Target, the cell division protein SepF from Archaea: MELEKLTGVEESLRKVIDRILGGKKPAPASPPEMYLKAIPLRTYEDVDIIKSEVRAGNIVITNVSPLAKRSIEDVKRAISELSEYMTLLEGDIARLGEERVVLTPKNVKIWRGEAKKEG

Starting design, a 90-residue minibinder: SEEEKKAFRELILKTMENFSPEMVELIKAFLKALKEDPEYGITPEEGARILVAEIWLAFREEAREVFKDPEEIRKEHDELVKEFLKRFLN

In silico complex, binder last:
């Protein structure tokens, strides 16, 4: 294992741990247990915000248009990263129309119908 | 192939073995905090899943050469999470 790769992994883990421990969930006054949040994808770095919200148990609808106007390549990278992340966390991801993507936490499955691979 | 899947698993496990002592203590403290304080809103298993996902993504180019579909990915990730918990949560 190269030292630089290991150091990069450790930095990523430290960052995620800090966010989770520093973002302790407050006791809500009288809200639903789960929020649905609309979060625009303006820069590639907004992927981290979206990941954090899904880690917290919220549904995210993200509008990819702002990033697409800057760089369609960055949108492709962002969706690829989010898709892999959702697979690893057992959440779900799907397009919602032309400009939006829905991301859901574990235990929330996006309905796609019964017969998508009928054979 | 099964040989490639085994090699990938060993890559991730070796990464875990090579963590600095400071990182090991941070991970253990993290999992303990989740276990002891339900206000964080996630369990130690869920915390481990998140951290193993970060490790996996650091090697995602290697993983793409080995795993063909999401079901294979989830199965291997589940096994790695079990090993992570065994190593860092007593």
């Amino acid at each position: 294992m190269e030292l630089e790769k290991l150091t990069g992994v450790e930095e990523s883990l430290r960052k995620v741990i800090d966010r989770i421990l520093g973002g302790k969930k407050p006791a809500p006054a009288s809200p639903p247990e789960m929020y649905l949040k609309a979060i625009p994808l303006r820069t590639y770095e907004d992927v981290d915000i979206i990941k954090s919200e899904v880690r917290a148990g919220n549904i995210v609808i993200t509008n990819v248009s702002p990033l697409a106007k800057r760089s369609i390549e960055d949108v492709k990278r962002a969706i690829s990263e989010l898709s892999e992340y959702m697979t690893l966390l057992e959440g779900d991801i799907a397009r919602l129309g032309e400009e939006r993507v829905v991301l859901t936490p574990k235990n929330v499955k996006i309905w796609r119908g019964e017969a998508k691979k009928e054979g | 192939s099964e040989e490639e899947k085994k090699a990938f698993r060993e890559l991730i496990l070796k990464t875990m073995e090579n963590f600095s002592p400071e990182m090991v203590e941070l991970i253990k403290a993290f999992l303990k905090a989740l276990k002891e304080d339900p206000e964080y809103g996630i369990t130690p298993e869920e915390g481990a899943r998140i951290l193993v996902a970060e490790i996996w993504l650091a090697f995602r180019e290697e993983a793409r050469e080995v795993f063909k579909d999401p079901e294979e990915i989830r199965k291997e990730h589940d096994e790695l999470v079990k090993e992570f918990l065994k190593r860092f949560l007593n």

The site had two neighbouring helical regions. In one, the target's Leu13, Val16, Ile17, Ile20 and Leu21 formed a hydrophobic strip, met mainly by binder helices 2 and 3. In the other, the target's Tyr85, Thr87 and Leu88 lay among the acidic Glu81, Glu84 and Glu90, facing binder helices 3 and 4. The target's Lys51 and Arg55 added positive charge nearby.

All structures and binding outcomes here were estimated by computation, and none was measured. Each variant was built on the best design so far, called the parent, and compared with it.

## Variant 1: positions 53 and 54

With leucine in place of Ala53 and aspartate in place of Glu54, the binder was expected to bind less tightly than the parent. Leu53 touched the same target residues as alanine had, Tyr85 and Leu88. The shorter Asp54 hydrogen-bonded to the target's Ser12 but no longer reached Leu13 and Val16. Either substitution could have been responsible, and neither was kept.

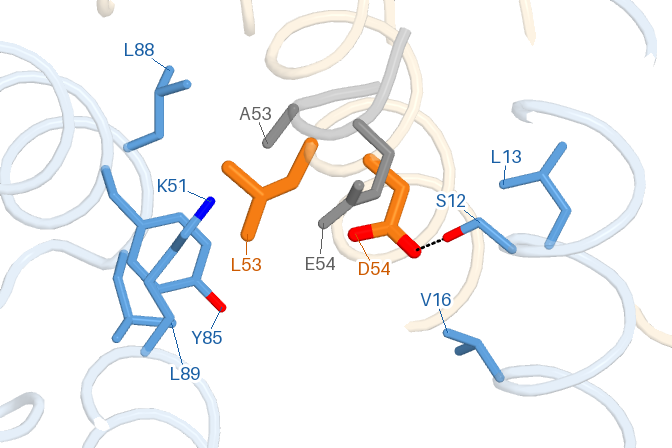
Aspartate in place of Glu54 and leucine in place of Ala53, near the target's Ser12, Tyr85 and Leu88, with old side chains gray, new ones orange and target residues blue. Throughout, dashed lines are the polar contacts of just the one model drawn; the text counts only contacts that most of the models share.

## Variant 2: position 26

Glutamate in place of Leu26 gave a variant predicted to bind about as well as the parent. Leucine in helix 2 had rested against the target's Arg14 and Ile17. Glutamate gave up Ile17 but formed a salt bridge with Arg14, apparently an even exchange. Leu26 stayed.

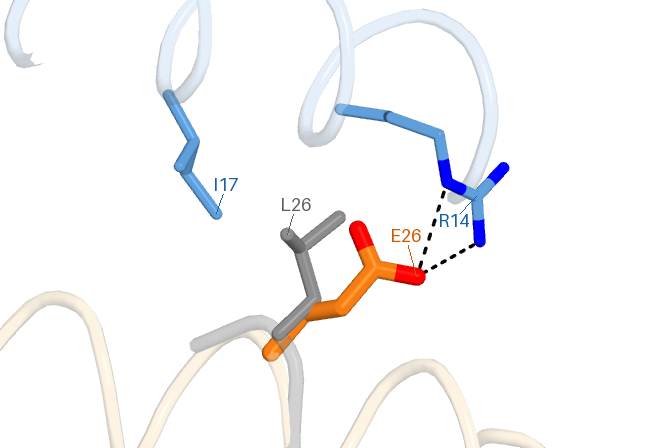
Glutamate in place of Leu26, with the target's Arg14 and Ile17.

## Variant 3: positions 39 and 60

Given serine in place of Glu39 and lysine in place of Arg60, the binder was modelled to bind much as before. Loop residue 39 lost most of its contact with the target's Lys24, and Lys60 only grazed Glu84, with which arginine had formed a salt bridge. Neither interaction seemed essential here, and the parent was retained.

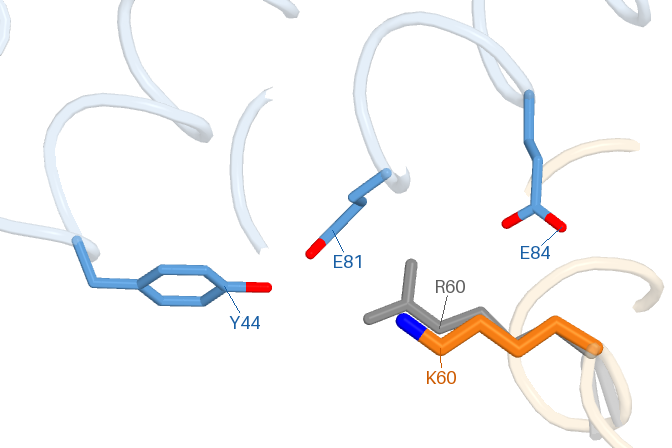
Lysine in place of Arg60, with the target's Glu81 and Glu84.

## Variant 4: positions 40 and 56

Tryptophan in place of Tyr40 and methionine in place of Trp56 made, by the model's reckoning, about as good a binder as the parent. The new loop aromatic still covered the target's Leu21, while shifting from Lys24 to Lys25. Met56 preserved the contact with the target's Leu88. Similar hydrophobic coverage may explain the tie, and neither substitution was carried forward.

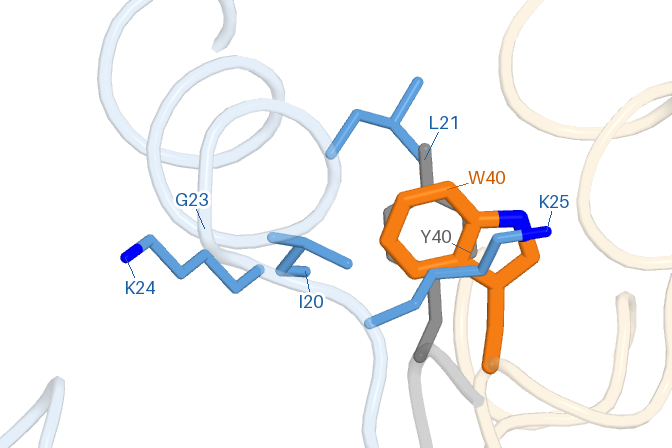
Tryptophan in place of Tyr40, with the target's Leu21, Lys24 and Lys25.

## Variant 5: positions 23 and 62

With glycine in place of Met23 and tyrosine in place of Glu62, the predicted hold on the target was neither firmer nor looser. Methionine had lain against the target's Glu10 and Leu13, whereas glycine scarcely reached Glu10. Position 62 went from brushing the target's Lys5 to no consistent contact. The contacts did not explain why losing methionine was tolerated. The parent was unchanged.

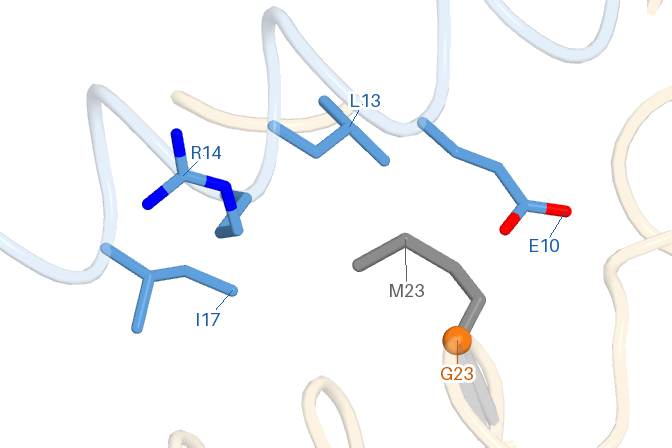
Glycine in place of Met23, with the target's Glu10 and Leu13.

## Variant 6: positions 19 and 57

Introduced together, leucine in place of Phe19 and glutamate in place of Leu57 produced a predicted gain in binding. Loop residue 19 kept the target's Glu10 but lost Leu6, Val9 and Leu13. In helix 3, Glu57 gave up the target's Leu88, stayed against Tyr85 and formed a salt bridge with Lys51, despite the like charge of nearby Glu81.

The binder's Glu54 also gained hydrogen bonds to the target's Ser12 and Tyr85, and contact with Arg55. Better charge matching was a plausible explanation, although the substitutions were not tested separately. Both entered the new parent.

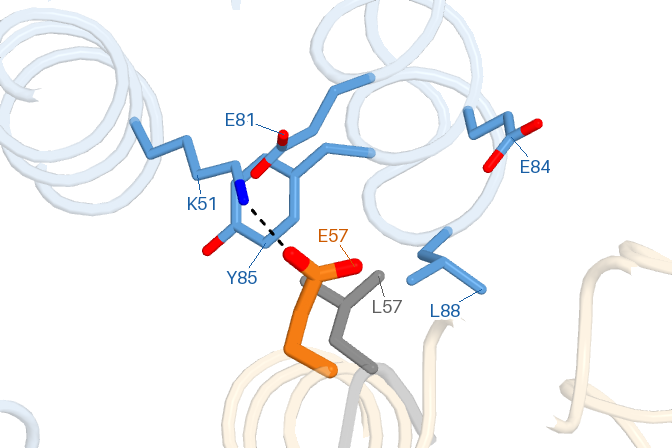
Glutamate in place of Leu57, with the target's Lys51, Glu81, Tyr85 and Leu88.

## Variant 7: positions 74 and 77

The variant with methionine in place of Arg74 and tyrosine in place of His77 was expected to bind far less tightly than the parent. In this parent, Arg74 of helix 4 formed a salt bridge with the target's Glu90; neutral methionine instead touched Thr87. Tyr77 preserved histidine's hydrogen bond to the target's Leu88 backbone. The lost charge pair was the more visible suspect, but tyrosine's bulk could also have mattered. Both were discarded.

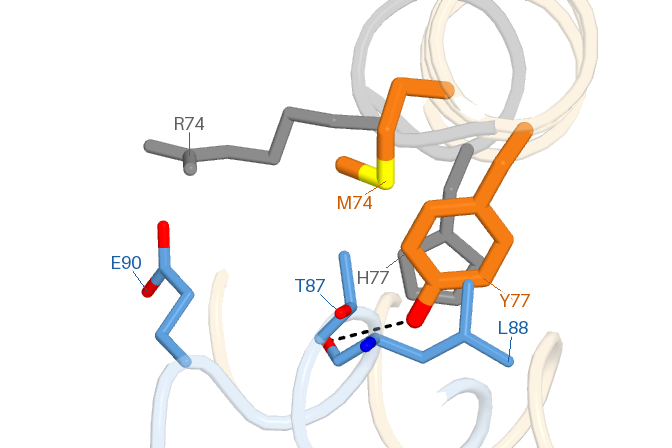
Methionine in place of Arg74 and tyrosine in place of His77, with the target's Thr87, Leu88 and Glu90.

## Variant 8: positions 49 and 51

Lysine in place of Arg49 and phenylalanine in place of Leu51 gave worse predicted binding than the parent. Lys49 kept the salt bridge to the target's Glu90 but no longer nestled against it. Phe51 met the same target residues as leucine, Leu13, Val16 and Ile17, while the binder's Leu26 lost Ile17. The ring may have disturbed a close fit, though its effect was not isolated. Neither was kept.

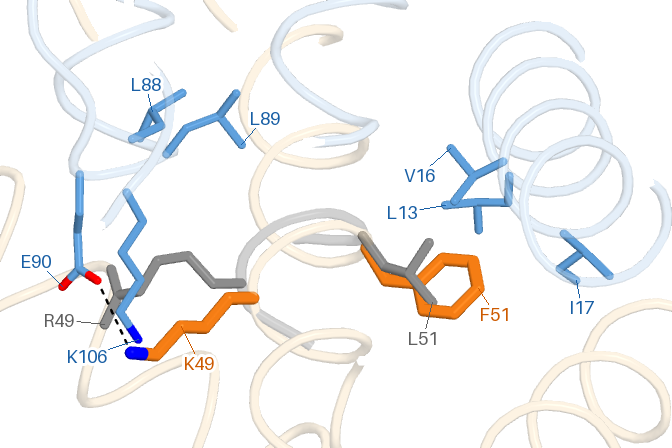
Phenylalanine in place of Leu51 and lysine in place of Arg49, with the target's Leu13, Val16, Ile17 and Glu90.

## Variant 9: position 53

Given methionine in place of Ala53, the binder was modelled to bind much less readily. Alanine had touched the target's Leu88, and methionine also reached Tyr85 and Leu89. However, the binder's Ile50 and Glu54 both lost the target's Arg55. A larger side chain probably wedged the helices apart, which would also fit the leucine in variant 1. Ala53 stayed.

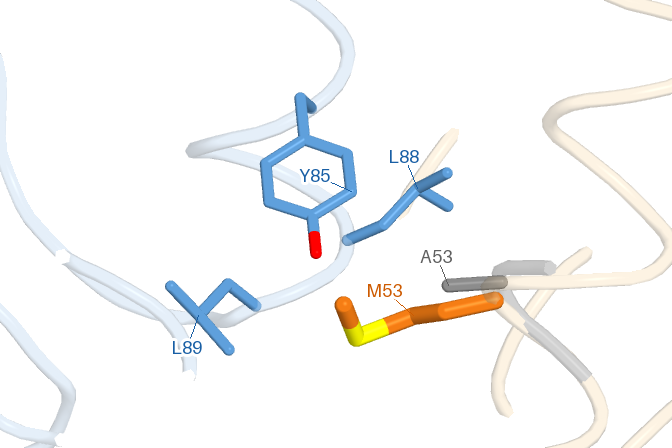
Methionine in place of Ala53, with the target's Tyr85, Leu88 and Leu89.

## Variant 10: positions 49 and 74

With glutamate in place of Arg49 and lysine in place of Arg74, the model judged the variant a weaker binder than the parent. Both arginines had paired with the target's Glu90. Glu49 gained a salt bridge to the target's Lys106 but set a negative charge beside Glu90, and Lys74 merely brushed Thr87. As in variants 7 and 8, poorer engagement of Glu90 may have been the cost. The arginines remained.

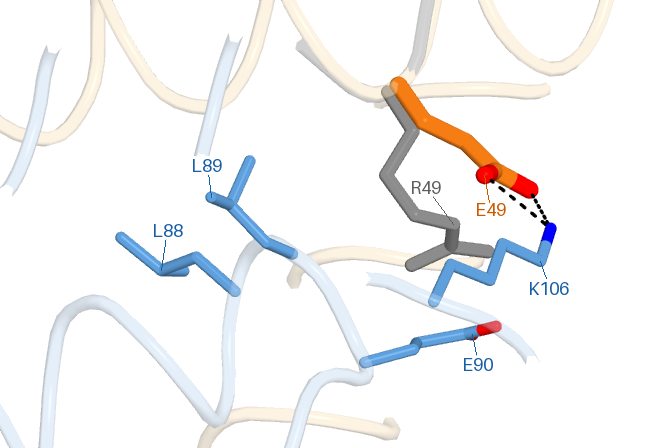
Glutamate in place of Arg49, with the target's Glu90 and Lys106.

## Variant 11: positions 70 and 73

With glutamine in place of Pro70 and methionine in place of Ile73, the computed hold on the target was firmer than the parent's. Proline in helix 4 had hardly reached the target's Thr87. The longer, polar glutamine hydrogen-bonded to Ser83 and Thr87 and lay against Glu84, while residue 73 moved from Thr87 to Glu84. The binder's Arg49 also gained a hydrogen bond to the target's Leu88 backbone. These polar contacts probably helped, but the credit belonged to the pair, and both were carried forward.

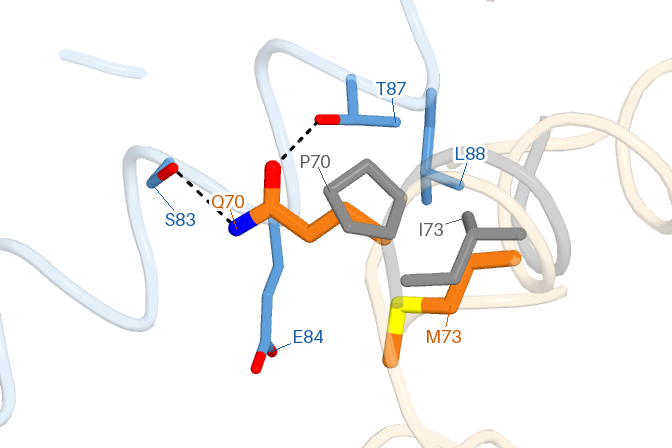
Glutamine in place of Pro70 and methionine in place of Ile73, with the target's Ser83, Glu84 and Thr87.

## Variant 12: positions 19 and 57

Introducing lysine in place of Leu19 and lysine in place of Glu57 produced a large predicted loss in binding. Leu19 had touched the target's Glu10, and Glu57 had paired with its Lys51. The variant could not be placed reliably on the target, so its contacts were unknown and repulsion from Lys51 was only a conjecture. It was dropped.

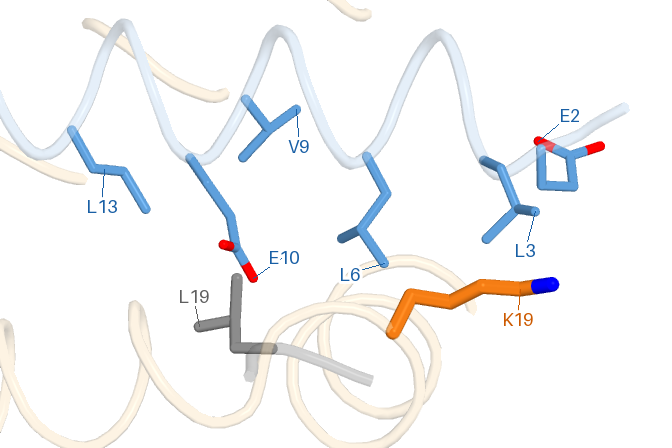
Lysine in place of Leu19, laid onto the parent's pose, with the target's Leu6, Val9, Glu10 and Leu13.

## Variant 13: positions 37 and 57

The variant with threonine in place of Asp37 and lysine in place of Glu57 was expected to bind far less tightly than the parent. Thr37 lost aspartate's salt bridge to the target's Lys25. Lys57 replaced the attraction to the target's Lys51 with a like charge and left Tyr85. Since both variants containing Lys57 suffered large predicted losses, this charge reversal was the likelier cause. The parent stood.

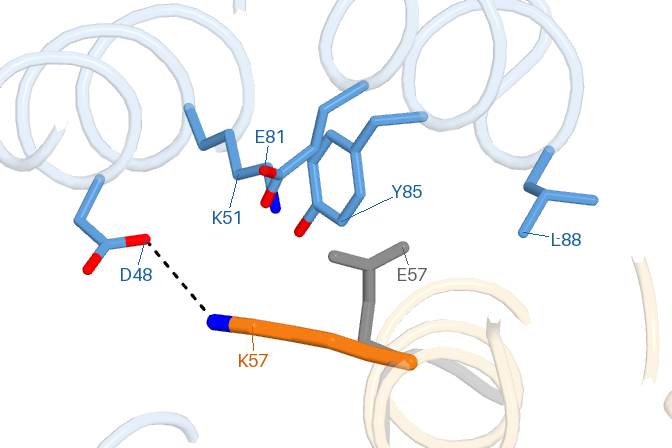
Lysine in place of Glu57, with the target's Lys51, Glu81 and Tyr85.

## Variant 14: positions 20 and 64

Lysine in place of Ser20 and tyrosine in place of Arg64 gave a variant predicted to bind worse than the parent. Loop residue 20 kept its backbone hydrogen bond to the target's Glu10 but lost the one from its side chain. Arg64 had hydrogen-bonded to the target's Ser80 and formed a salt bridge with Glu84, whereas tyrosine made no lasting contact. Either loss could have mattered, and neither substitution was kept.

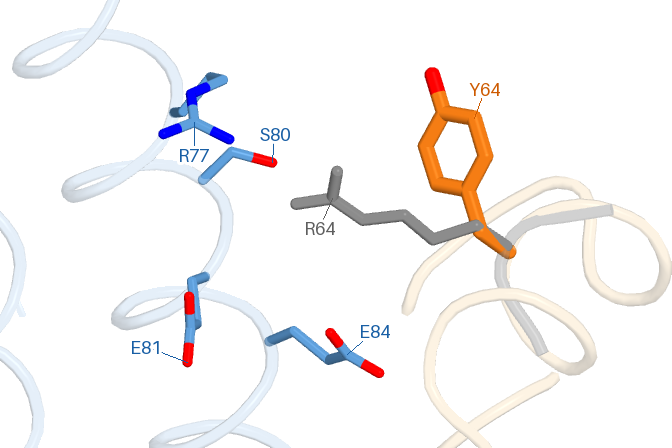
Tyrosine in place of Arg64, with the target's Ser80 and Glu84.

## Variant 15: positions 23 and 64

Given arginine in place of Met23 and tyrosine in place of Arg64, the binder was modelled to bind less readily. Arg23 preserved methionine's contacts with the target's Glu10, Leu13 and Arg14, and added a hydrogen bond to the Glu10 backbone. Tyr64 again lost the target's Ser80 and Glu84. Its presence in both variants suggested that this polar patch favored arginine. The parent was retained.

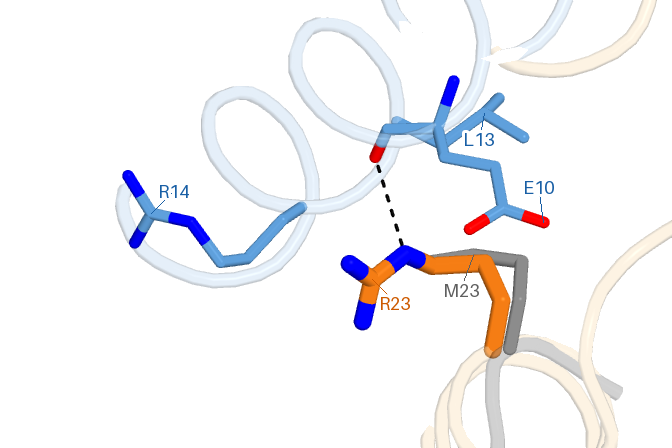
Arginine in place of Met23, with the target's Glu10, Leu13 and Arg14.

## Variant 16: position 58

Lysine in place of Ala58 made, by the model's reckoning, about as good a binder as the parent. Alanine's backbone had hydrogen-bonded to the target's Lys5. Lysine instead lay along Gly8 and Val9 and hydrogen-bonded to Ser12, which the binder's Glu54 released. The gains and losses apparently cancelled, and Ala58 stayed.

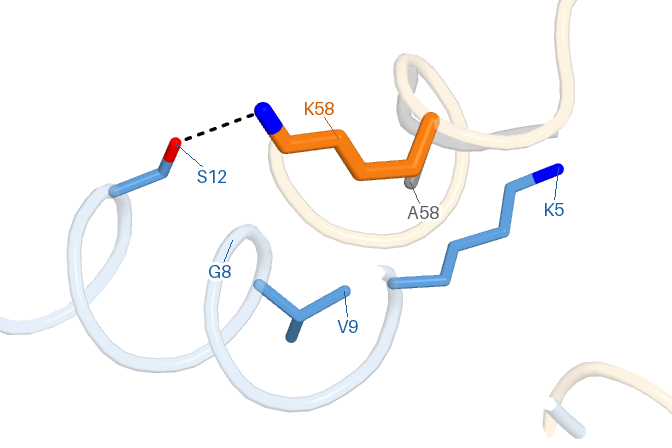
Lysine in place of Ala58, with the target's Lys5, Gly8, Val9 and Ser12.

## Variant 17: positions 30 and 56

With tyrosine in place of Phe30 and isoleucine in place of Trp56, the predicted hold on the target was far looser. Tyr30 still met the target's Ile17, Ile20 and Leu21, and Ile56 still met Leu88, so their contacts explained little. The binder's Arg49 did lose the target's Leu88 and Leu89. A hydroxyl may have suited the hydrophobic strip poorly, or branched isoleucine may have fitted where flexible methionine had been tolerated only by shifting its neighbours. Both were discarded.

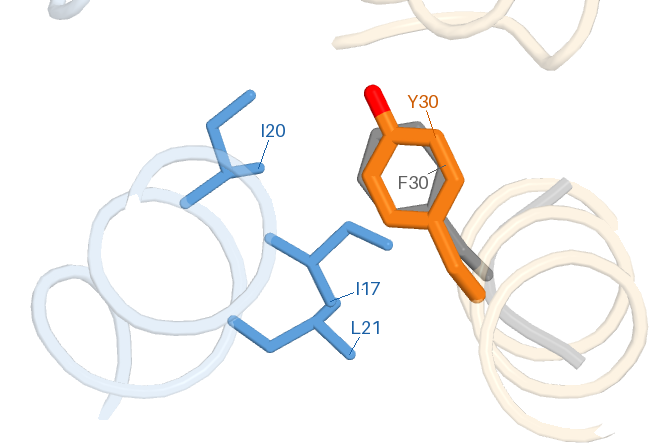
Tyrosine in place of Phe30, with the target's Ile17, Ile20 and Leu21.

## Variant 18: position 50

Introduced alone, leucine in place of Ile50 produced a predicted gain in binding. This helix 3 residue kept the target's Arg55 and exchanged Ile20 for Leu89, while the binder's Leu19 gained the target's Leu13. The two side chains are isomers, so shape probably mattered: leucine branches farther from the backbone. The gain came despite lost links from the binder's Asp37 and Glu54 to the target's Lys25 and Ser12, respectively. Leu50 was kept.

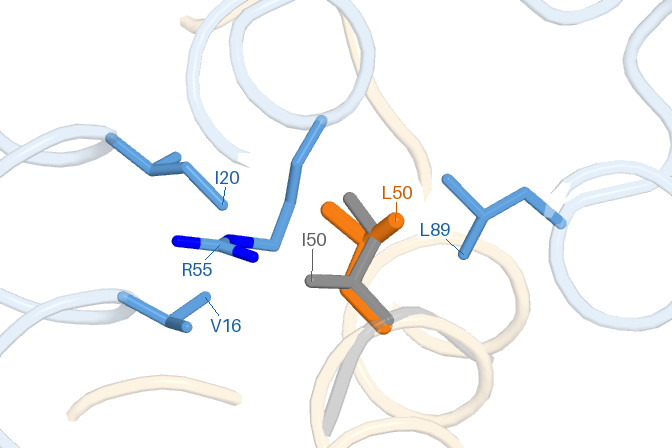
Leucine in place of Ile50, with the target's Ile20, Arg55 and Leu89.

## The final design

Variant 18 was the best overall, carrying Leu19, Leu50, Glu57, Gln70 and Met73. It was predicted to bind far better than the starting design, and its interface was modelled with confidence.

Final sequence: SEEEKKAFRELILKTMENLSPEMVELIKAFLKALKEDPEYGITPEEGARLLVAEIWEAFREEAREVFKDQEEMRKEHDELVKEFLKRFLN

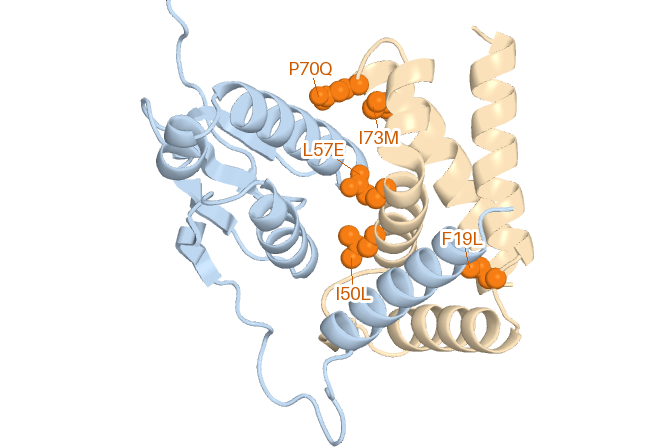
The whole final complex, with the target pale blue, the binder pale orange and side chains that differ from the start as orange spheres.

## What the target wanted from a binder

The predictions favored a closely fitted hydrophobic core. The binder's Phe30 and Leu51 covered the target's strip from Leu13 to Leu21, Leu50 reached its Arg55 and Leu89, and a small Ala53 sat against its Leu88 alongside Trp56. The preference for leucine over isoleucine at position 50 and alanine over methionine at 53 came from single substitutions; most other preferences were inferred from pairs.

Around that core, the predictions favored matched charges and hydrogen bonds. Binder position 57 suited an acid facing the target's Lys51, and Glu54 paired with the target's Arg55. Arginine suited binder position 64, opposite the target's Ser80 and Glu84, and positions 49 and 74 near its Glu90, although Arg74 finally rested against Thr87. Gln70, accompanied by Met73, supplied hydrogen bonds to the target's Ser83 and Thr87. Binder positions 23, 26, 39, 40, 58, 60 and 62 each tolerated some change.

The predictions argued against bulk at binder position 53, positive charge at 57, tyrosine at 64, giving up the arginines near the target's Glu90, and combining Tyr30 with Ile56. Overall, they favored a good fit and complementary charge over simply touching more of the target.